# Antibody mutations against a colicin D immunity protein domain

The target is a colicin D immunity protein domain-containing protein from Anaerolineae: MNEIKRLLNDYLNGLIPSKDFVTQFLALAGRFRDEALDLLSKNPELSTKLEKLFAKHVEGTISESEYQEQWQNLIVQTKQGAEISIKPYSLEEEIISHLFVEADAYREDPKDRRKGLNIGDDELRTEVERTLEALNKSS

The starting antibody Fv, with heavy (HC) and light (LC) chains each numbered sequentially: VH: QVQLVQSGAEVKKPGSSVKVSCKVSGGSRNSLYSNWVRQAPGQGLEWMGRIKTIIDTTNYAQKFQGRVTITADESTSTAYMELSSLRSEDTAVYYCARLRSIFYVDIWGQGTMVTVSS VL: DIQMTQSPSSLSASVGDRVTITCQASQDIRKYLNWYQHKPGKAPNLLISDRRPLRTGVPSRFSGSGSGTHFTFTISSLQPEDIATYYCQHFARRYGFTFGQGTKLEIK

Predicted complex (target, then binder):
Amino acid sequence: MNEIKRLLNDYLNGLIPSKDFVTQFLALAGRFRDEALDLLSKNPELSTKLEKLFAKHVEGTISESEYQEQWQNLIVQTKQGAEISIKPYSLEEEIISHLFVEADAYREDPKDRRKGLNIGDDELRTEVERTLEALNKSS
Amino acid sequence: QVQLVQSGAEVKKPGSSVKVSCKVSGGSRNSLYSNWVRQAPGQGLEWMGRIKTIIDTTNYAQKFQGRVTITADESTSTAYMELSSLRSEDTAVYYCARLRSIFYVDIWGQGTMVTVSS
Amino acid sequence: DIQMTQSPSSLSASVGDRVTITCQASQDIRKYLNWYQHKPGKAPNLLISDRRPLRTGVPSRFSGSGSGTHFTFTISSLQPEDIATYYCQHFARRYGFTFGQGTKLEIK
């Protein structure tokens, strides 16, 4: 999460151009997504347990701290000798997922942009600003 | 358990508007992510639009752009879908839904029958 | 908007048959496609997301494949409880989703 926020700020502060930002952001956010999918596809019992645990959290049956602790316990129990980087699902992940979709739609060359499907520099900047604002409110 | 509870069935005249509510119960957060999907008799599912209050975005299907308005009230955990200039072909069951991403389970409301007749 | 076209519109098959339903997208949507099962009187049920063939609680007889513009959904051995209408749904658009028109599956 801190690495992602740093990348957003660097872009907004003009330290990296849109194309480089998109490349780095999609790689960073996509790696977490791919790691999660790989683990769950190999561990159907874990997938079931995590879905039930998440449902309890959404229902308000368990606190945020209980949810995070039990999530970590389930992940650790399933893997021999190595920690897995899959984080407990949170509203921050939902915010990041929104930006992932927008960044994936970015096209540097206007000729590659389809109306309603792709975005340019101004739209990307707006969505990064919106994302950072939402992340700051959820903390 | 988290549930999406919709307002009751409505009978409307052509040219009027309908506003369907969708209350989230049993959740621990007030932010709303609500999709709206309808199904006319004998027809398939049709996505109308969505609202994500956490990111402050609203999106509409092109077919409904200009006739549909989706809003939310985080203080009551309730989303609303309003469809204007109703016609007979708008007769359908209207669903609100939280549609999934990674680690999510779909959650659907019970549906709201809207009948448009003279 | 992206158009999603399913084939066939309806299908009748016997218990134990292999059933295949196809979905065509009007544009490249990569791997961003879901398959839903919808039984009368119930909410639509997500079976397959992002071509991942197994979700928690989904029978192993259900699978999905494809990418780009052509996708398939398969029931390896049809069961009586599989009577439903099946929908593909595109979710790659930044603005929303599009359902196919549906495939009504009956046992005969």

All structures and binding changes here are computed, not measured, with each outcome reflecting a model's assessment of that variant's interface.

## Trial 1: arginine in place of HC Asn30, glutamate in place of HC Arg100, alanine in place of LC Arg94

HC Asn30 (CDR-H1) and HC Arg100 (CDR-H3) make no lasting contact. LC Arg94 (CDR-L3) lies against the target's Ile119 and forms a salt bridge with Glu102. Throughout, residues without HC or LC belong to the target.

The predicted outcome is improved engagement, so this variant becomes the reference, the best design so far. HC Arg30 rests on Val58 and hydrogen-bonds to its backbone, HC Glu100 stays free, and LC Ala94 bonds to Glu102 through its own backbone. The new grip on Val58 may help, but the mutations' effects cannot be separated.

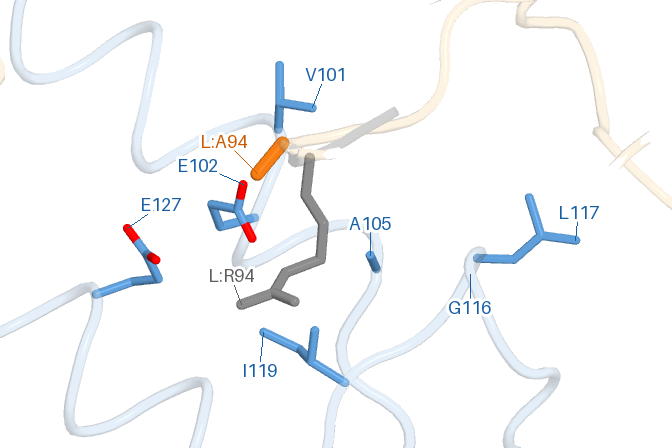
Alanine in place of LC Arg94 near Glu102 and Ile119, with the old side chain gray, the new one orange and target residues blue. Each close-up shows one of several predicted models, with close polar atoms joined by dashes; the text goes by what most predictions agree on, which may be fewer bonds.

## Trial 2: asparagine in place of HC Arg29, tryptophan in place of HC Thr57, isoleucine in place of LC Arg93

HC Arg29 (CDR-H1) pairs with Glu59, and HC Thr57 (CDR-H2) rests on Arg130. LC Arg93 (CDR-L3) pairs with Glu102 and touches Ala105 and Ile119.

After these mutations, the modelled binder holds on far more loosely than the reference, which stays. The pose shifts: HC Asn29 only grazes Glu59, HC Trp57 remains on Arg130, and LC Ile93 meets His98, Val101 and Glu102. Losing the arginines' salt bridges plausibly contributes.

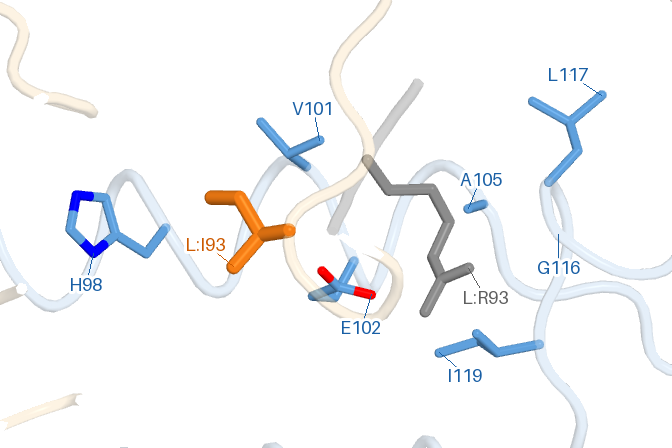
Isoleucine in place of LC Arg93, with His98, Val101 and Glu102.

## Trial 3: tyrosine in place of LC Arg52

LC Arg52, in CDR-L2, just brushes Leu37.

Predicted binding is impaired, and the mutation is dropped. Tyrosine makes equally little contact. Elsewhere, HC Ser31 loses its hydrogen bond to Glu94 and HC Arg98 its salt bridge to Glu51, but the local contacts offer no explanation.

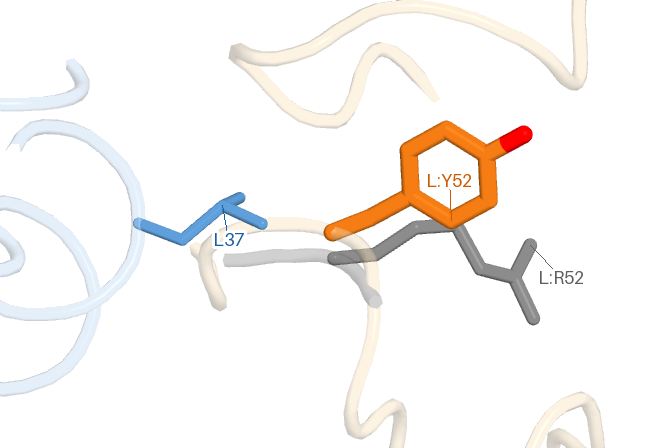
Tyrosine in place of LC Arg52, beside Leu37.

## Trial 4: threonine in place of HC Tyr33

HC Tyr33, in CDR-H1, leans on Glu94.

Incorporating threonine is expected to leave affinity about the same, and the reference stands. The shorter side chain loses contact, while LC Arg30 and LC Tyr32 settle against Asp104, perhaps compensating. The HC Ser31 and HC Arg98 bonds vanish here too, so they seem dispensable.

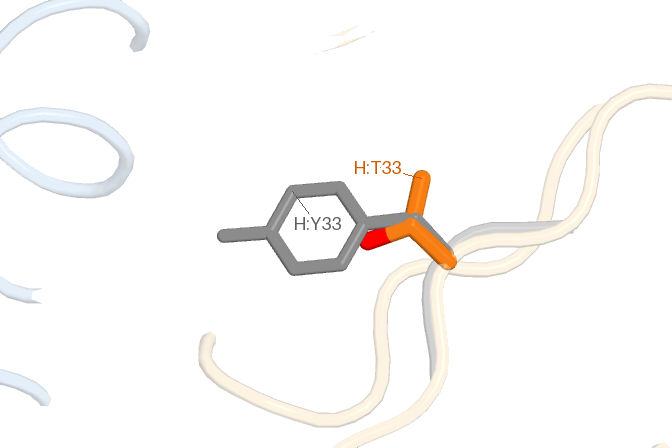
Threonine in place of HC Tyr33, with the old binder overlaid on the new pose and no target residue near enough to draw.

## Trial 5: phenylalanine in place of HC Tyr33, threonine in place of HC Ile54, arginine in place of LC Tyr32

HC Tyr33 touches Glu94, HC Ile54 (CDR-H2) covers Leu91 and Ile95, and LC Tyr32 (CDR-L1) hydrogen-bonds to Asp104.

Should the binder carry all three, its predicted affinity falls sharply, so none is kept. HC Phe33 still meets Glu94 and LC Arg32 pairs with Asp104, but HC Thr54 scarcely reaches Ile95 and Ala134. A smaller, polar residue on a hydrophobic helical surface is a likely cause, though it is not tested alone.

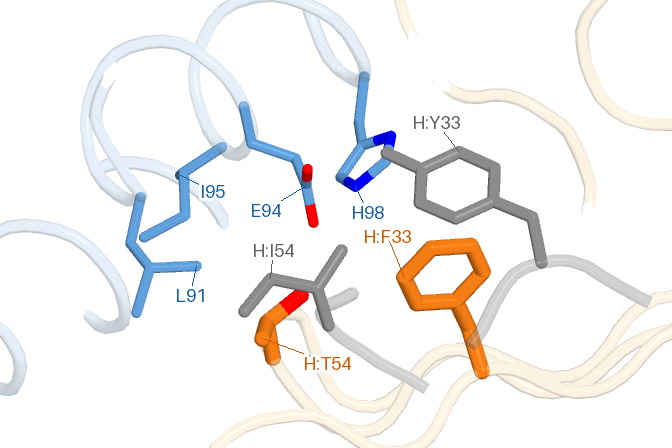
Threonine in place of HC Ile54 and phenylalanine in place of HC Tyr33, with Leu91, Glu94 and Ile95.

## Trial 6: threonine in place of HC Ser28, glycine in place of LC Arg93, arginine in place of LC Ala94

HC Ser28 (CDR-H1) touches Ala55. LC Arg93 holds its salt bridge to Glu102, which the backbone of LC Ala94 also binds.

Consider this combination, which greatly improves predicted binding and becomes the reference. HC Thr28 stays on Ala55, and LC Gly93 skims Val101 and Glu102. The restored LC Arg94 keeps the backbone bond, lies along Glu102 and Glu123, and pairs with Glu127. Glycine may give the loop freedom to aim its neighbour at this acidic patch.

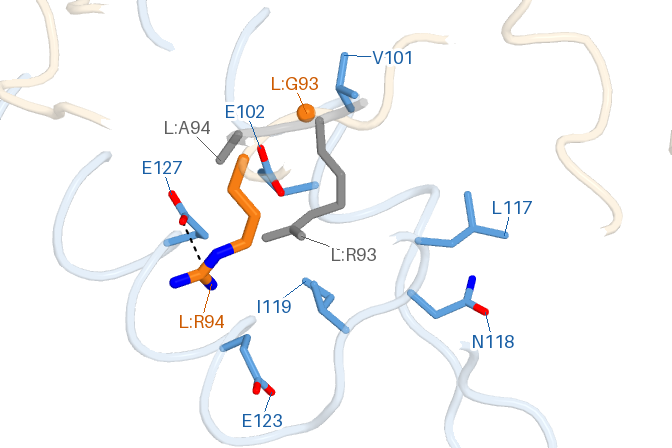
Glycine in place of LC Arg93 and arginine in place of LC Ala94, with Glu102, Glu123 and Glu127.

## Trial 7: serine in place of HC Thr28, leucine in place of HC Phe103, glycine in place of HC Tyr104

HC Thr28 touches Ala55. In CDR-H3, HC Phe103 sits among Leu40, Leu50, Glu51, Phe54, Trp71 and Tyr89, while HC Tyr104 rests on Glu51 and Phe54.

The computed outcome is a loss of engagement, and the reference is unchanged. The pose shifts, HC Ser28 moves to Val58, HC Leu103 retains only Phe54 and Tyr89, and HC Gly104 makes no stable contact. The smaller residues probably underfill this largely hydrophobic pocket.

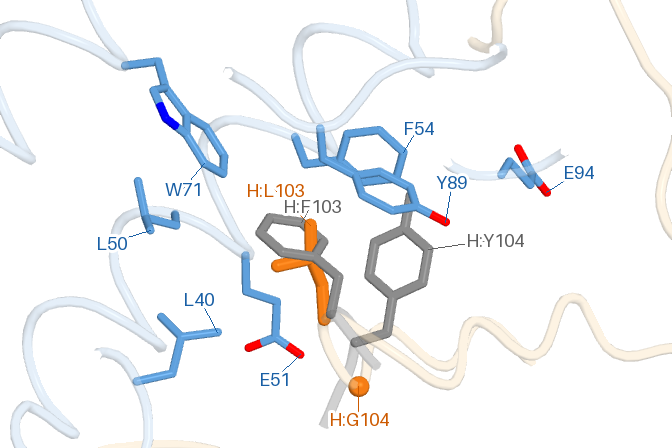
Leucine in place of HC Phe103 and glycine in place of HC Tyr104, with Leu40, Phe54, Trp71 and Tyr89.

## Trial 8: phenylalanine in place of HC Tyr104

The ring of HC Tyr104 lies against Glu51 and Phe54.

After this mutation, the binder is predicted to hold on more tightly, making it the new reference. Phenylalanine keeps those contacts and adds Leu50 and Tyr89. Without a hydroxyl, which is costly to bury unpaired, the ring presumably fits the nonpolar surface better.

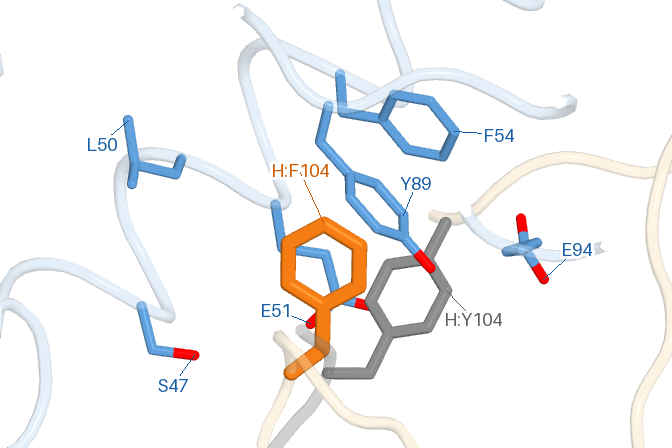
Phenylalanine in place of HC Tyr104, with Leu50, Glu51, Phe54 and Tyr89.

## Trial 9: histidine in place of HC Thr57, glutamate in place of HC Ile102, leucine in place of HC Phe103

HC Thr57 touches Arg130, and HC Ile102 (CDR-H3) meets Phe32, Arg33, Tyr89 and Ser97. HC Phe103 now contacts Phe32, Ala36, Leu40, Leu50, Trp71, Ile86 and Tyr89, with its backbone bonded to Ser47.

Modelled binding is impaired, so these mutations are discarded. HC His57 stays on Arg130. HC Glu102 gains a salt bridge to Arg33 but leaves the aromatic residues, and HC Leu103 keeps only Tyr89. The charge pair apparently cannot repay the lost packing.

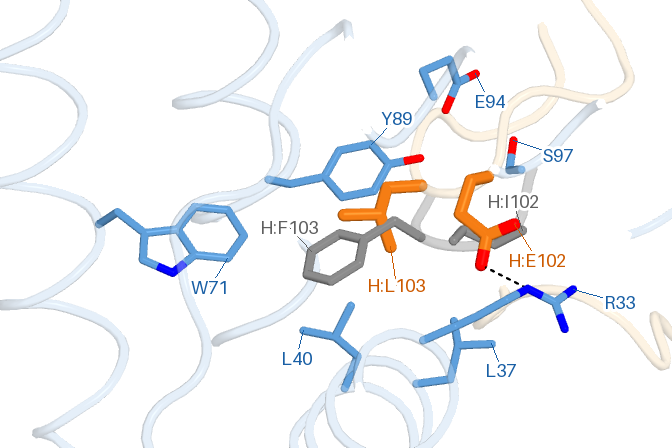
Leucine in place of HC Phe103 and glutamate in place of HC Ile102, with Arg33, Trp71 and Tyr89.

## Trial 10: isoleucine in place of HC Thr28, asparagine in place of both LC Arg94 and LC Tyr95

HC Thr28 now touches Val58 and hydrogen-bonds to Glu59. LC Arg94 pairs with Glu102 and Glu127. LC Tyr95 (CDR-L3) lies on Gly116 and Leu117 and bonds to the Asn118 backbone.

Incorporating these mutations is predicted to reduce affinity, and the reference remains. HC Ile28 packs similarly but lacks the hydrogen bond. LC Asn94 trades salt bridges for hydrogen bonds, and LC Asn95 reaches only Gly116. Neutral amides may be poor substitutes for a charge and a ring.

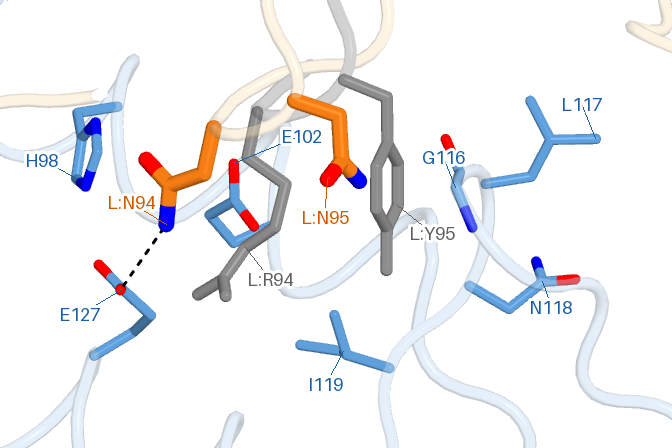
Asparagine in place of LC Arg94 and LC Tyr95, with Glu102, Gly116 and Glu127.

## Trial 11: tryptophan in place of HC Phe103, arginine in place of both HC Phe104 and LC Tyr95

The two phenylalanines occupy the pocket around Leu50 and Tyr89, while LC Tyr95 holds the target loop from Gly116 to Asn118.

Should the binder carry this set, its expected affinity drops steeply, so it is not adopted. HC Trp103 remains in the pocket, but HC Arg104 finds no stable partner and LC Arg95 only grazes Gly116 and Glu123. Both arginines seem ill-suited to sites where rings packed, and tryptophan's own effect is unknown.

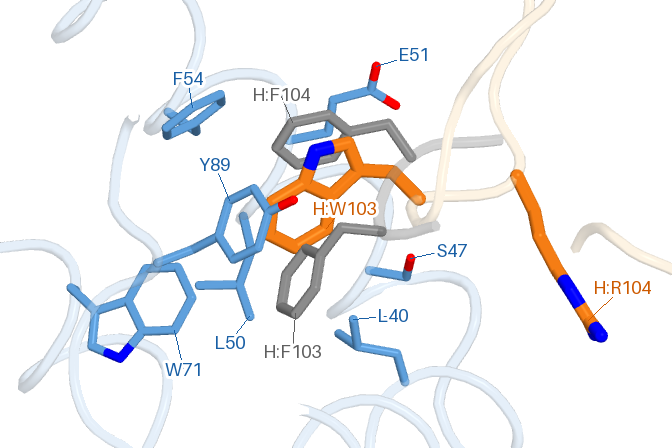
Tryptophan in place of HC Phe103 and arginine in place of HC Phe104, with Leu50, Phe54, Trp71 and Tyr89.

## Trial 12: threonine in place of LC Gly93

LC Gly93 has only glancing contact with Val101 and Glu102.

Consider this mutation, which worsens predicted binding and is set aside. Threonine merely brushes Gly116, while LC Arg94 loses its backbone bond to Glu102 and LC Tyr95 releases Leu117 and Asn118. A branched side chain probably distorts the loop that positions them.

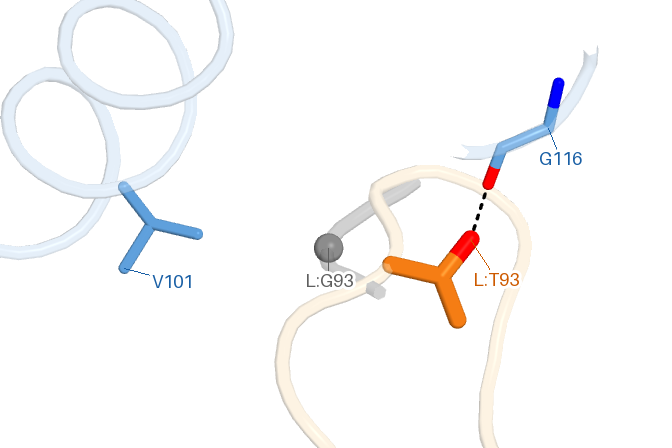
Threonine in place of LC Gly93, with Val101 and Gly116.

## Trial 13: methionine in place of HC Phe104, leucine in place of LC Arg30, glutamate in place of LC Arg52

HC Phe104 contacts Leu50, Glu51, Phe54 and Tyr89. LC Arg30 (CDR-L1) pairs with Asp104, close to the like-charged Arg107, and LC Arg52 brushes Leu37.

The predicted outcome is weaker engagement, leaving the reference in place. HC Met104 and LC Leu30 make no lasting contact, and LC Glu52 remains marginal. The lost ring packing and salt bridge could both contribute.

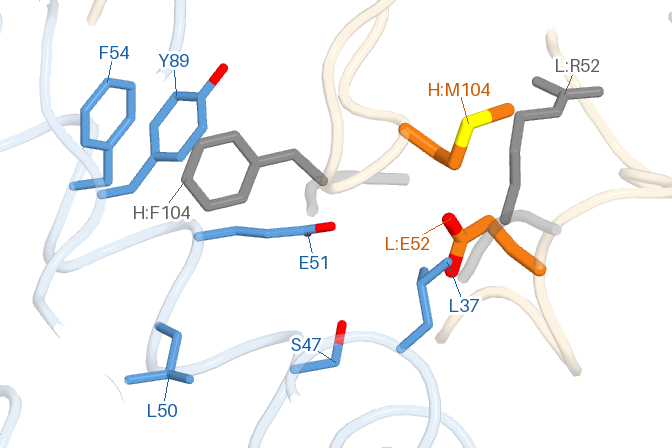
Methionine in place of HC Phe104 and glutamate in place of LC Arg52, with Leu37, Leu50, Phe54 and Tyr89.

## Trial 14: glycine in place of LC Tyr95

LC Tyr95 covers Gly116 and Leu117 and hydrogen-bonds to the Asn118 backbone.

After this mutation, the modelled binder holds on far more loosely, and tyrosine is retained. Glycine loses these contacts, and LC Arg94 stops packing against Glu102. The tyrosine likely both grips the target and steadies its own loop.

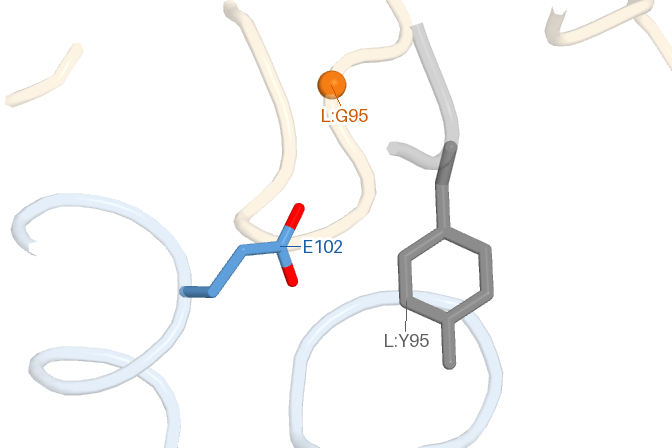
Glycine in place of LC Tyr95, with Glu102 and the old binder overlaid on the new pose.

## What the target wants

The best design, from trial 8, is predicted to bind far better than the start: VH: QVQLVQSGAEVKKPGSSVKVSCKVSGGTRRSLYSNWVRQAPGQGLEWMGRIKTIIDTTNYAQKFQGRVTITADESTSTAYMELSSLRSEDTAVYYCARLESIFFVDIWGQGTMVTVSS VL: DIQMTQSPSSLSASVGDRVTITCQASQDIRKYLNWYQHKPGKAPNLLISDRRPLRTGVPSRFSGSGSGTHFTFTISSLQPEDIATYYCQHFAGRYGFTFGQGTKLEIK

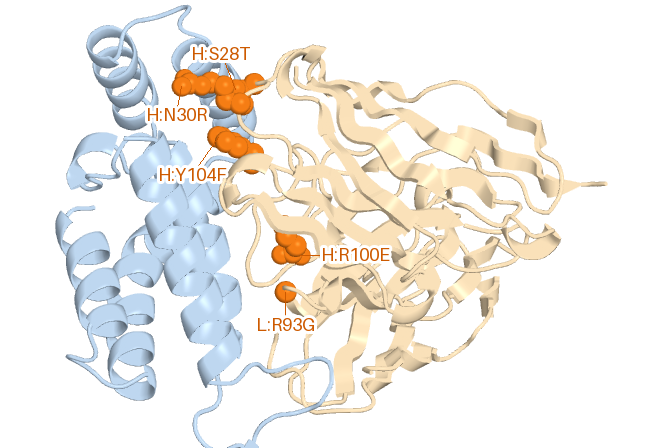
The final complex, with the target pale blue, the binder pale orange and side chains that differ from the start as orange spheres.

This design carries HC Thr28, HC Arg30, HC Glu100, HC Phe104 and LC Gly93, with LC Arg94 restored.

The predictions favor hydrophobic CDR-H3 residues in the pocket around Leu50, Phe54, Trp71 and Tyr89: isoleucine at HC 102 and phenylalanine at HC 103 and 104. In CDR-L3, they favor glycine at LC 93 for loop shape, arginine at LC 94 for Glu102 and Glu127, and tyrosine at LC 95 for the Gly116 to Asn118 loop. Single mutations support HC Phe104, LC Gly93 and LC Tyr95 most directly. Grouped mutations suggest keeping HC Ile54 on Leu91 and Ile95, and the CDR-H1 contacts with Val58 and Glu59.

The predictions argue against shrinking or charging the pocket residues, putting a branched side chain at LC 93, or removing the ring at LC 95.